# Side-chain replacements in a minibinder against a MarR family regulator

Target, a DNA-binding transcriptional regulator of the MarR family: MGGIRVGVATSPRVAERVGLHGLAAAEAAGLNPSEWYALSLLALEGALTSGELSTRTGLTTGATTRLIDRLERAGYVRRAADPADRRKVVVEQVPEALAEIQRIVTPARRHIAEVLAQYPAEQQEILFDYFARAAPAYREASEEIRRTIKRRRGR

Starting minibinder, 79 residues: MSQEEVRKKIAVAKGMVDNAEELIRSPDGKDPETKANIGSIQGDADISADLLSGYADEEHEKTIGKLEFQAHALSALNQ

The predicted pose of the binder on its target:
């Protein structure tokens, strides 16, 4: 077993490759990264209002409306009345969108699954232990970076 | 691995994805140091989700797939 540095060695090159795969997936779907991300939120959260999408994407209200229009024209989402409050409009994925998304993302998942399957269960437990420890470490790193930037911008 | 353990490990992966999302939306989201941190978090979250998929029942696999989708989408946005 070579000197594999999982997670700690999520190097700039590995992070770049993950980003390029995400860009390729968005391109295959005919969407820009913001639209692809919005679709991922809908897949995870179910239906969201335009305001919730605006907040989660960081886009202005107008940009969010245009994003929703593009997703709807592309056949990925529809607008519907909120059953709990008919004055509200929610955005939700159409069923056909889920199938198309799965088709686009499955090849990458399959290849990585094949790599991970080569590790015995004992070694996979080490990886899970790493992730459990890395998650709070990333939270600490995020706070440290924020403090460094805050000092540079005017304290 | 029990499905209870799977659920707990899903929460770890979700926490990493949530952290990356917070960073992207922050005023500092475009700072090179922040973008590098986002990239590392997303890479680990993606690998965690892929590894966990081998242990999940059908219900948890759906959740894992959605987290992987979100992680890849955040990574693309971070580019």
């Amino acid at each position: 077993m070579g000197g594999i540095r999982v997670g700690v060695a999520t190097s700039p090159r590995v992070a770049e490759r993950v980003g390029l795969h995400g860009l390729a997936a968005a391109e295959a779907a005919g969407l820009n990264p913001s639209e692809w991300y919005a679709l991922s939120l809908l897949a995870l959260e179910g239906a969201l209002t335009s305001g919730e999408l605006s907040t989660r994407t960081g886009l202005t209200t107008g940009a969010t409306t245009r994003l929703i229009d593009r997703l709807e024209r592309a056949g990925y989402v529809r607008r519907a009345a909120d059953p709990a409050d008919r004055r509200k409009v929610v955005v939700e994925q159409v069923p056909e969108a889920l199938a198309e998304i799965q088709r686009i993302v499955t090849p990458a998942r399959r290849h990585i699954a094949e790599v991970l399957a080569q590790y015995p269960a004992e070694q996979q437990e080490i990886l899970f232990d790493y992730f459990a420890r890395a998650a709070p470490a990333y939270r600490e790193a995020s706070e440290e970076i924020r403090r460094t930037i805050k000092r540079r911008r005017g304290r | 691995m029990s499905q209870e353990e799977v659920r707990k490990k899903i929460a770890v992966a979700k926490g990493m994805v949530d952290n990356a999302e917070e960073l992207i939306r922050s005023p500092d989201g475009k700072d090179p140091e922040t973008k590098a941190n986002i990239g590392s978090i997303q890479g680990d979250a993606d690998i965690s989700a892929d590894l966990l998929s081998g242990y999940a029942d059908e219900e948890h696999e759906k959740t894992i797939g959605k987290l992987e989708f979100q992680a890849h989408a955040l990574s693309a946005l971070n580019q």

The modelled site was almost entirely helical. Binder helices 1 and 2 and their connecting loop lay along the target's C-terminal region, which presented the aromatic residues Phe128, Tyr130, Phe131 and Tyr138. Binder helix 3 covered a neighbouring surface around target Trp36 and Tyr37. Nothing here was measured; all structures and outcomes were computed.

In each round, a variant of the reference, the best design up to that point, was compared with it. Only replacements predicted to improve binding were carried forward.

## Along the target's C-terminal helices

In round 1, the Asn37→Leu variant was predicted to bind about as tightly as the reference and was not kept. Asn37, on binder helix 2, had hydrogen-bonded to target Ser142 and rested against Ile145. Leucine gave up the hydrogen bond but contacted target Tyr138, Ala141, Ser142 and Ile145, so broader packing may have offset the polar loss.

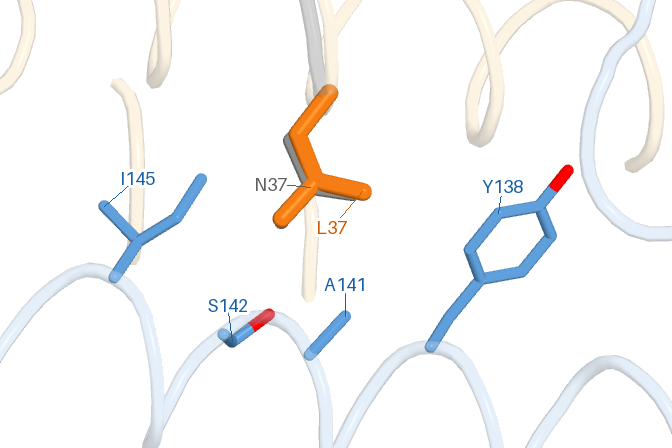
Binder Asn37→Leu, with the old side chain in gray, the new one in orange, and target Tyr138, Ala141, Ser142 and Ile145 in blue. Dashes in these pictures mark polar contacts in a single prediction; the text counts only contacts that most of the models share.

In round 2, Lys9→Arg left computed target engagement comparable to the reference. Both side chains reached from binder helix 1 to target Phe128, and arginine added a salt bridge to target Glu125. Surface ion pairs compete with water, which may explain the lack of benefit.

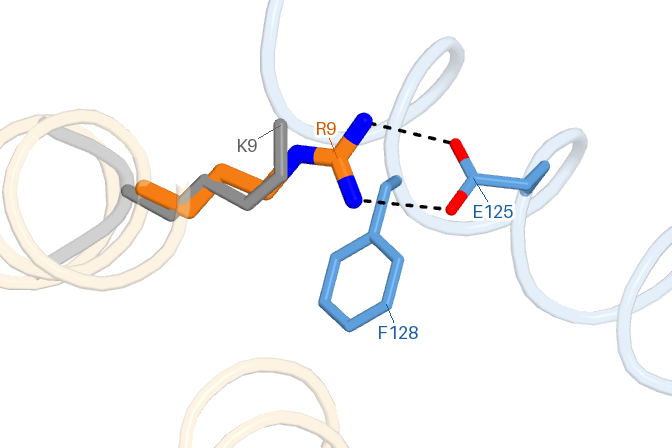
Binder Lys9→Arg beside target Glu125 and Phe128.

Relative to the reference, Asp44→Val in round 3 was predicted to bind worse. Asp44, on binder helix 2, had sat among target Tyr130, Phe131 and Tyr138, hydrogen-bonding to both tyrosines. Valine touched only Phe131, and the backbone of binder Ser40 lost its hydrogen bond to target Tyr138. Although aromatic, this patch appeared to need a polar partner for its hydroxyl groups.

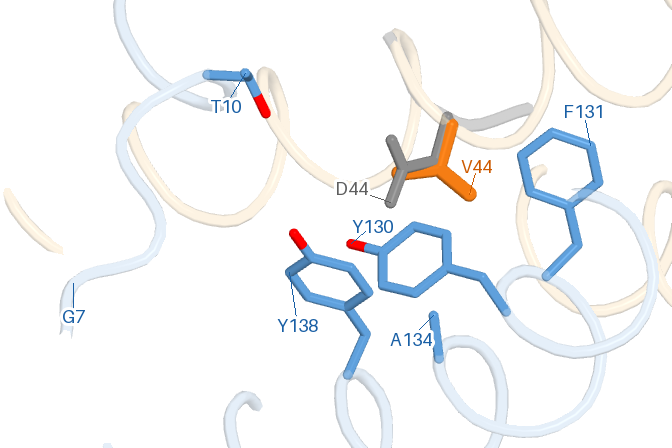
Binder Asp44→Val among target Tyr130, Phe131, Ala134 and Tyr138.

Round 4 assessed Asp44→Gln, whose modelled binding was weaker than that of the reference. Glutamine stayed against target Tyr130 and Tyr138 but hydrogen-bonded to neither, and the backbone bond from binder Ser40 was again lost. Taken with valine, this suggested that polarity alone was insufficient and that the tyrosines suited a short, charged carboxylate. Asp44 was retained.

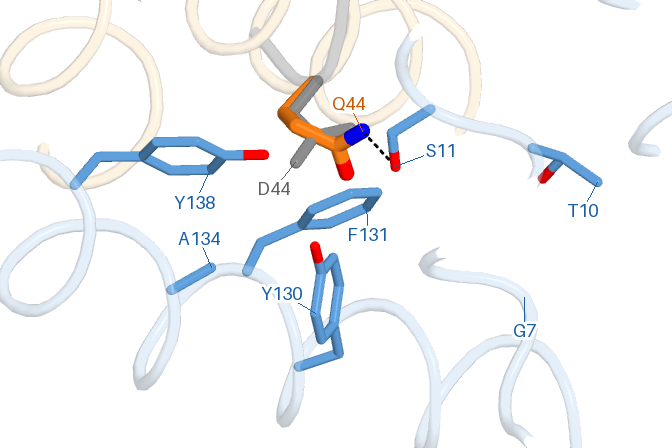
Binder Asp44→Gln with target Thr10, Tyr130, Phe131 and Tyr138.

Introducing Asn19→Tyr in round 5 gave a predicted decline in binding. On binder helix 1, asparagine had contacted target Arg139 and hydrogen-bonded to Ser142. Tyrosine touched both without the hydrogen bond. Binder Met16 also lost contact with target Phe131 and Tyr138, and binder Glu22 lost its salt bridge to target Arg139, so the bulky ring may have unsettled its neighbours.

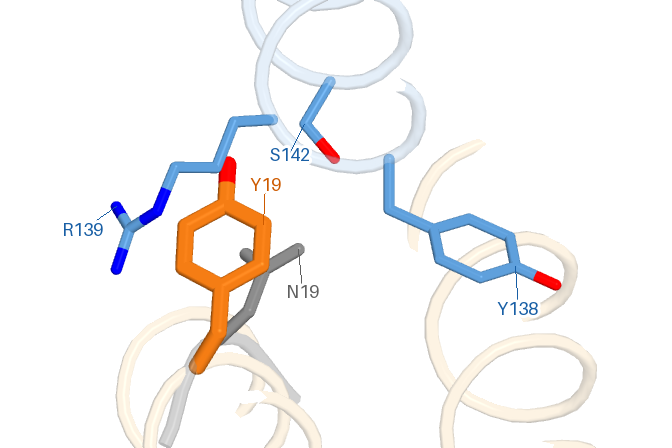
Binder Asn19→Tyr near target Tyr138, Arg139 and Ser142.

## Hydrophobic patches at target Leu44 and Leu116

In round 6, the Lys66→Glu complex was computed to be about as tight as that of the reference. Either residue on binder helix 3 lay against target Ala43 and Leu44. Tolerance of the charge reversal suggested that this contact relied on the aliphatic part of the side chain.

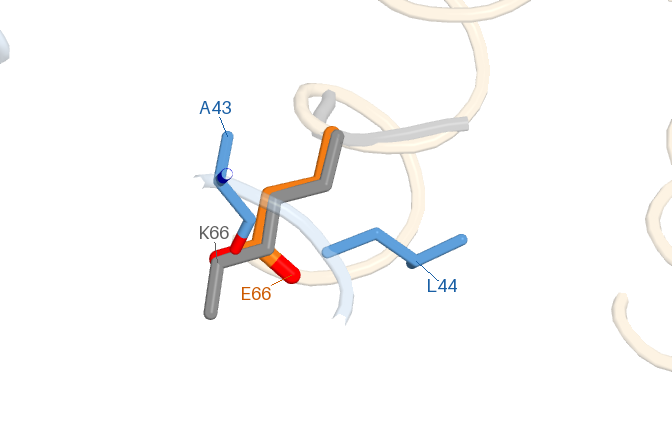
Binder Lys66→Glu against target Ala43 and Leu44.

In round 7, Ile47→Val had no clear effect on predicted target engagement. Valine on binder helix 2 preserved the contacts that isoleucine had made with target Leu116 and Phe131, so the extra carbon seemed dispensable. The starting design remained the reference.

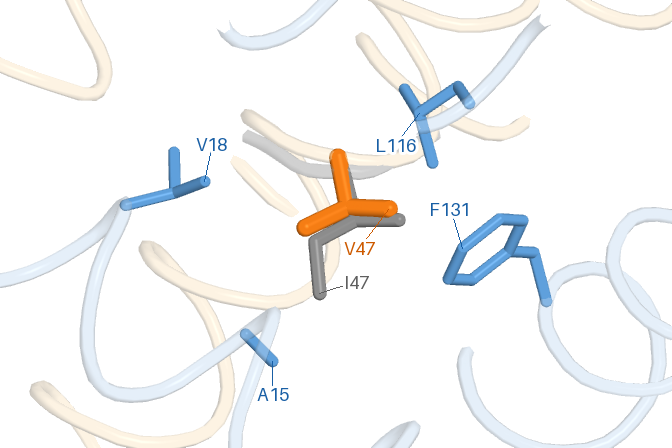
Binder Ile47→Val with target Ala15, Val18, Leu116 and Phe131.

## The surroundings of target Tyr37, Tyr138 and Ile149

Relative to the reference, Arg25→Phe in round 8 was predicted to bind better. Arg25, on binder helix 1, had lain against target Arg56, bringing like charges together. Phenylalanine instead contacted target Tyr37 and Thr57. Relief of repulsion and aromatic packing were both plausible causes, and this round did not separate them. The Phe25 variant became the reference.

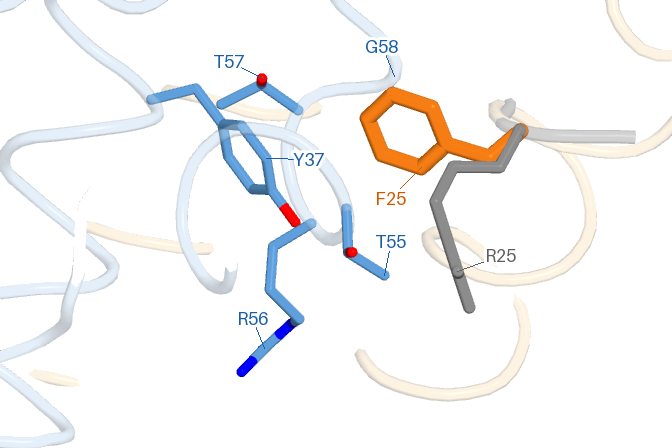
Binder Arg25→Phe near target Tyr37, Arg56 and Thr57.

Round 9 examined Ile41→Lys, and its predicted binding was far weaker than that of the reference. Ile41, on binder helix 2, had packed against target Tyr138. The variant could not be placed reliably on the target, so its contacts were unknown. The cost of burying a charge at a hydrophobic contact was one possible explanation.

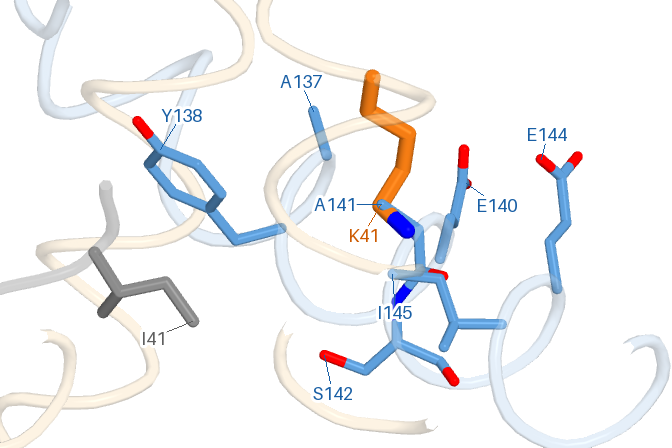
Binder Ile41→Lys, laid onto the earlier design's pose, with target Tyr138, Ala141, Ser142 and Ile145.

Introducing Asp31→Glu in round 10 produced a large decline in computed binding. Asp31, in the loop between binder helices 1 and 2, had touched target Ile149 and formed a salt bridge with Arg153. No dependable model of the variant complex emerged. Because the charge was unchanged, side-chain length or aspartate's influence on loop shape may have mattered.

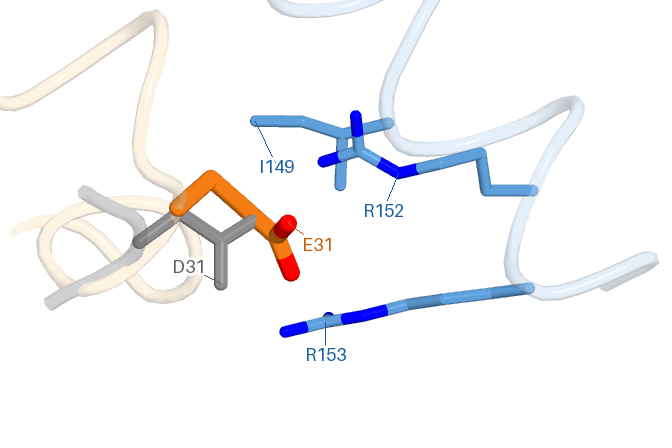
Binder Asp31→Glu, superimposed on the earlier design's pose, with target Ile149, Arg152 and Arg153.

In round 11, the Leu77→Ile variant was expected to bind less tightly than the reference. Leucine on binder helix 3 had covered target Pro33, Ser34 and Tyr37, whereas isoleucine no longer reached Ser34. Branching closer to the backbone probably fitted this surface less well.

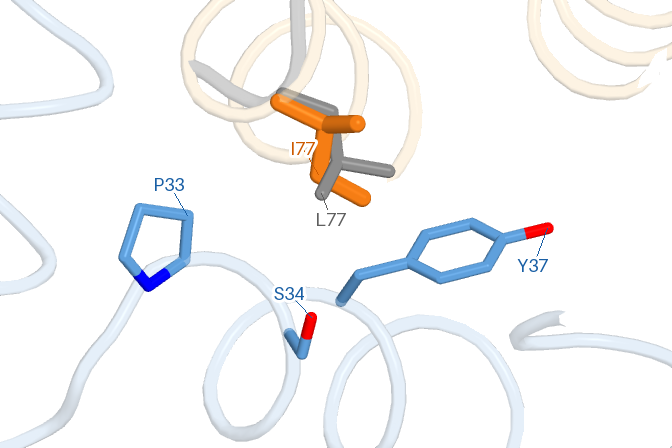
Binder Leu77→Ile against target Pro33, Ser34 and Tyr37.

## The acidic side chains of binder helix 1

In round 12, Glu21→Asp gave modelled target engagement comparable to the reference. The shorter side chain kept the hydrogen bond to target Tyr37 but lost its packing on that ring and its salt bridge to target Arg56. Those interactions apparently contributed little in this background.

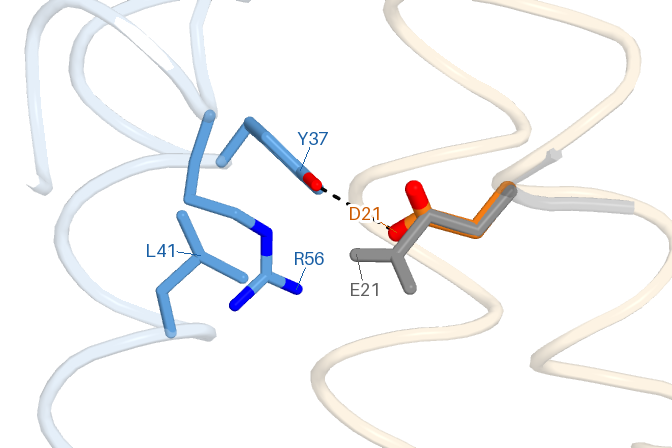
Binder Glu21→Asp with target Tyr37, Leu41 and Arg56.

Relative to the reference, Glu22→Asp in round 13 was predicted to bind about the same. Glutamate had formed a salt bridge with target Arg139, which aspartate only grazed, suggesting another dispensable ion pair. The reference still carried Arg25→Phe alone.

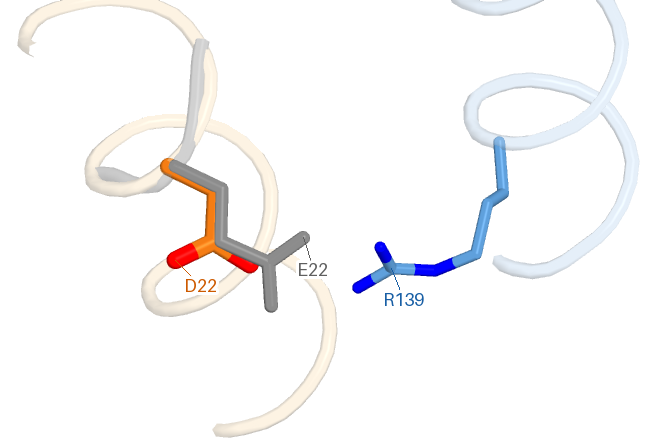
Binder Glu22→Asp beside target Arg139.

## Target Trp36 and the flanks of binder helix 2

Round 14 assessed His72→Asn, whose computed binding was stronger than that of the reference. Histidine on binder helix 3 had made only glancing contact with target Val18 and Gly22. Asparagine formed a hydrogen bond to target Trp36, plausibly because its compact amide could accept one from the indole NH. Asn72 was carried forward with Phe25.

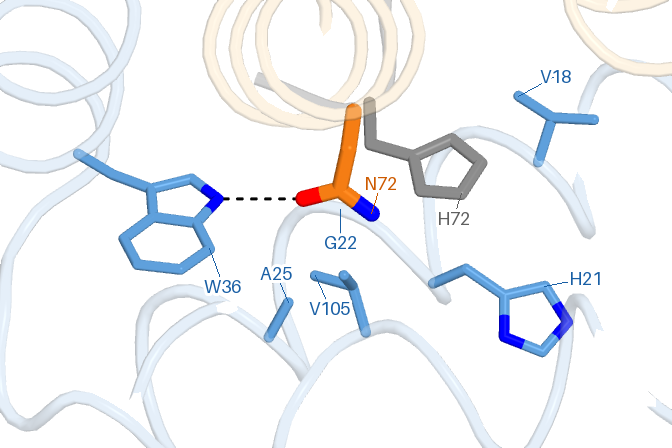
Binder His72→Asn with target Val18, Gly22 and Trp36.

Introducing Thr34→Met/Gln42→Leu/Gly54→Leu in round 15 brought a predicted improvement in binding. All three positions lay on binder helix 2. Thr34 had scarcely reached target Ile145 and Ile149, whereas methionine settled against Ser142 and Ile145. Binder Gln42 had brushed target Val18, and leucine there made no persistent target contact. Binder Gly54 had lacked a steady partner, whereas leucine met target Ala113, Leu116 and Ala117.

Elsewhere, binder Glu33 gained contact with target Ile145. Binder Val12 and Met16 parted from target Phe131 and Tyr138, respectively, and binder Asp50 lost a salt bridge to target Arg109. Added nonpolar packing may have outweighed these losses, but no replacement was tested alone, so none could be credited individually. All three entered the reference.

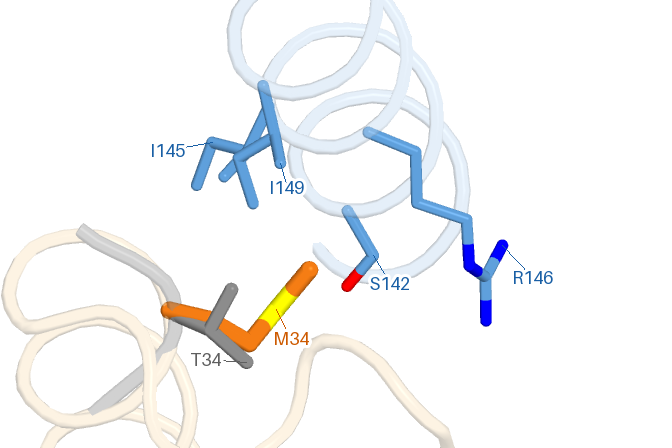
Binder Thr34→Met with target Ser142, Ile145, Arg146 and Ile149.

In round 16, the Glu33→Lys variant was predicted to bind about as tightly as the reference and was not kept. Both side chains on binder helix 2 leaned on target Ile145, a nonpolar contact that seemed indifferent to the sign of their charge.

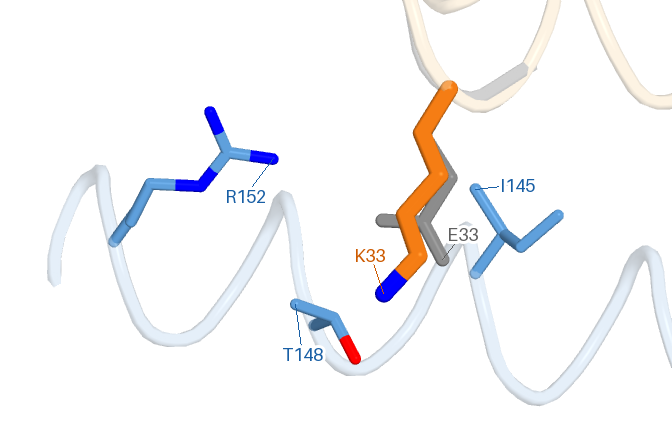
Binder Glu33→Lys near target Ile145, Thr148 and Arg152.

## The interface as a whole

The best design was that of round 15, carrying Arg25→Phe/Thr34→Met/Gln42→Leu/Gly54→Leu/His72→Asn. It was predicted to bind far better than the starting design, and its interface was modelled with confidence.

Its sequence: MSQEEVRKKIAVAKGMVDNAEELIFSPDGKDPEMKANIGSILGDADISADLLSLYADEEHEKTIGKLEFQANALSALNQ

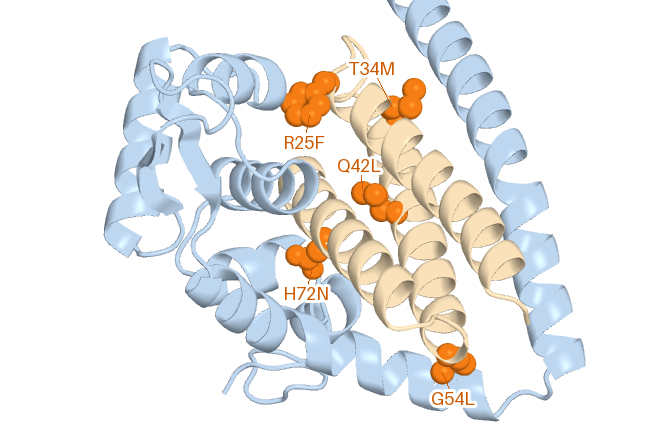
The whole final complex, with the target in pale blue, the binder in pale orange, and side chains that differ from the start as orange spheres.

The predictions favored hydrophobic coverage combined with short, well-placed polar groups. At the target's aromatic cluster, this meant binder Asp44 hydrogen-bonding to target Tyr130 and Tyr138, with nonpolar binder Ile41 alongside. Around target Trp36 and Tyr37, it meant an aromatic ring at binder position 25, a small amide at 72 and leucine at 77. Aspartate was preferred at binder loop position 31, facing the target's basic C-terminal end. Binder Met34, Leu42 and Leu54 were favored as a set, with Met34 and Leu54 touching the target.

The predictions weighed most heavily against lysine at binder position 41 and glutamate at 31, and also against valine or glutamine at 44, tyrosine at 19 and isoleucine at 77. Even conservative replacements could therefore be costly. Binder positions 9, 21, 22, 33, 37, 47 and 66 tolerated the alternatives tried, and adding or removing salt bridges at 9, 21 and 22 made little difference to predicted binding.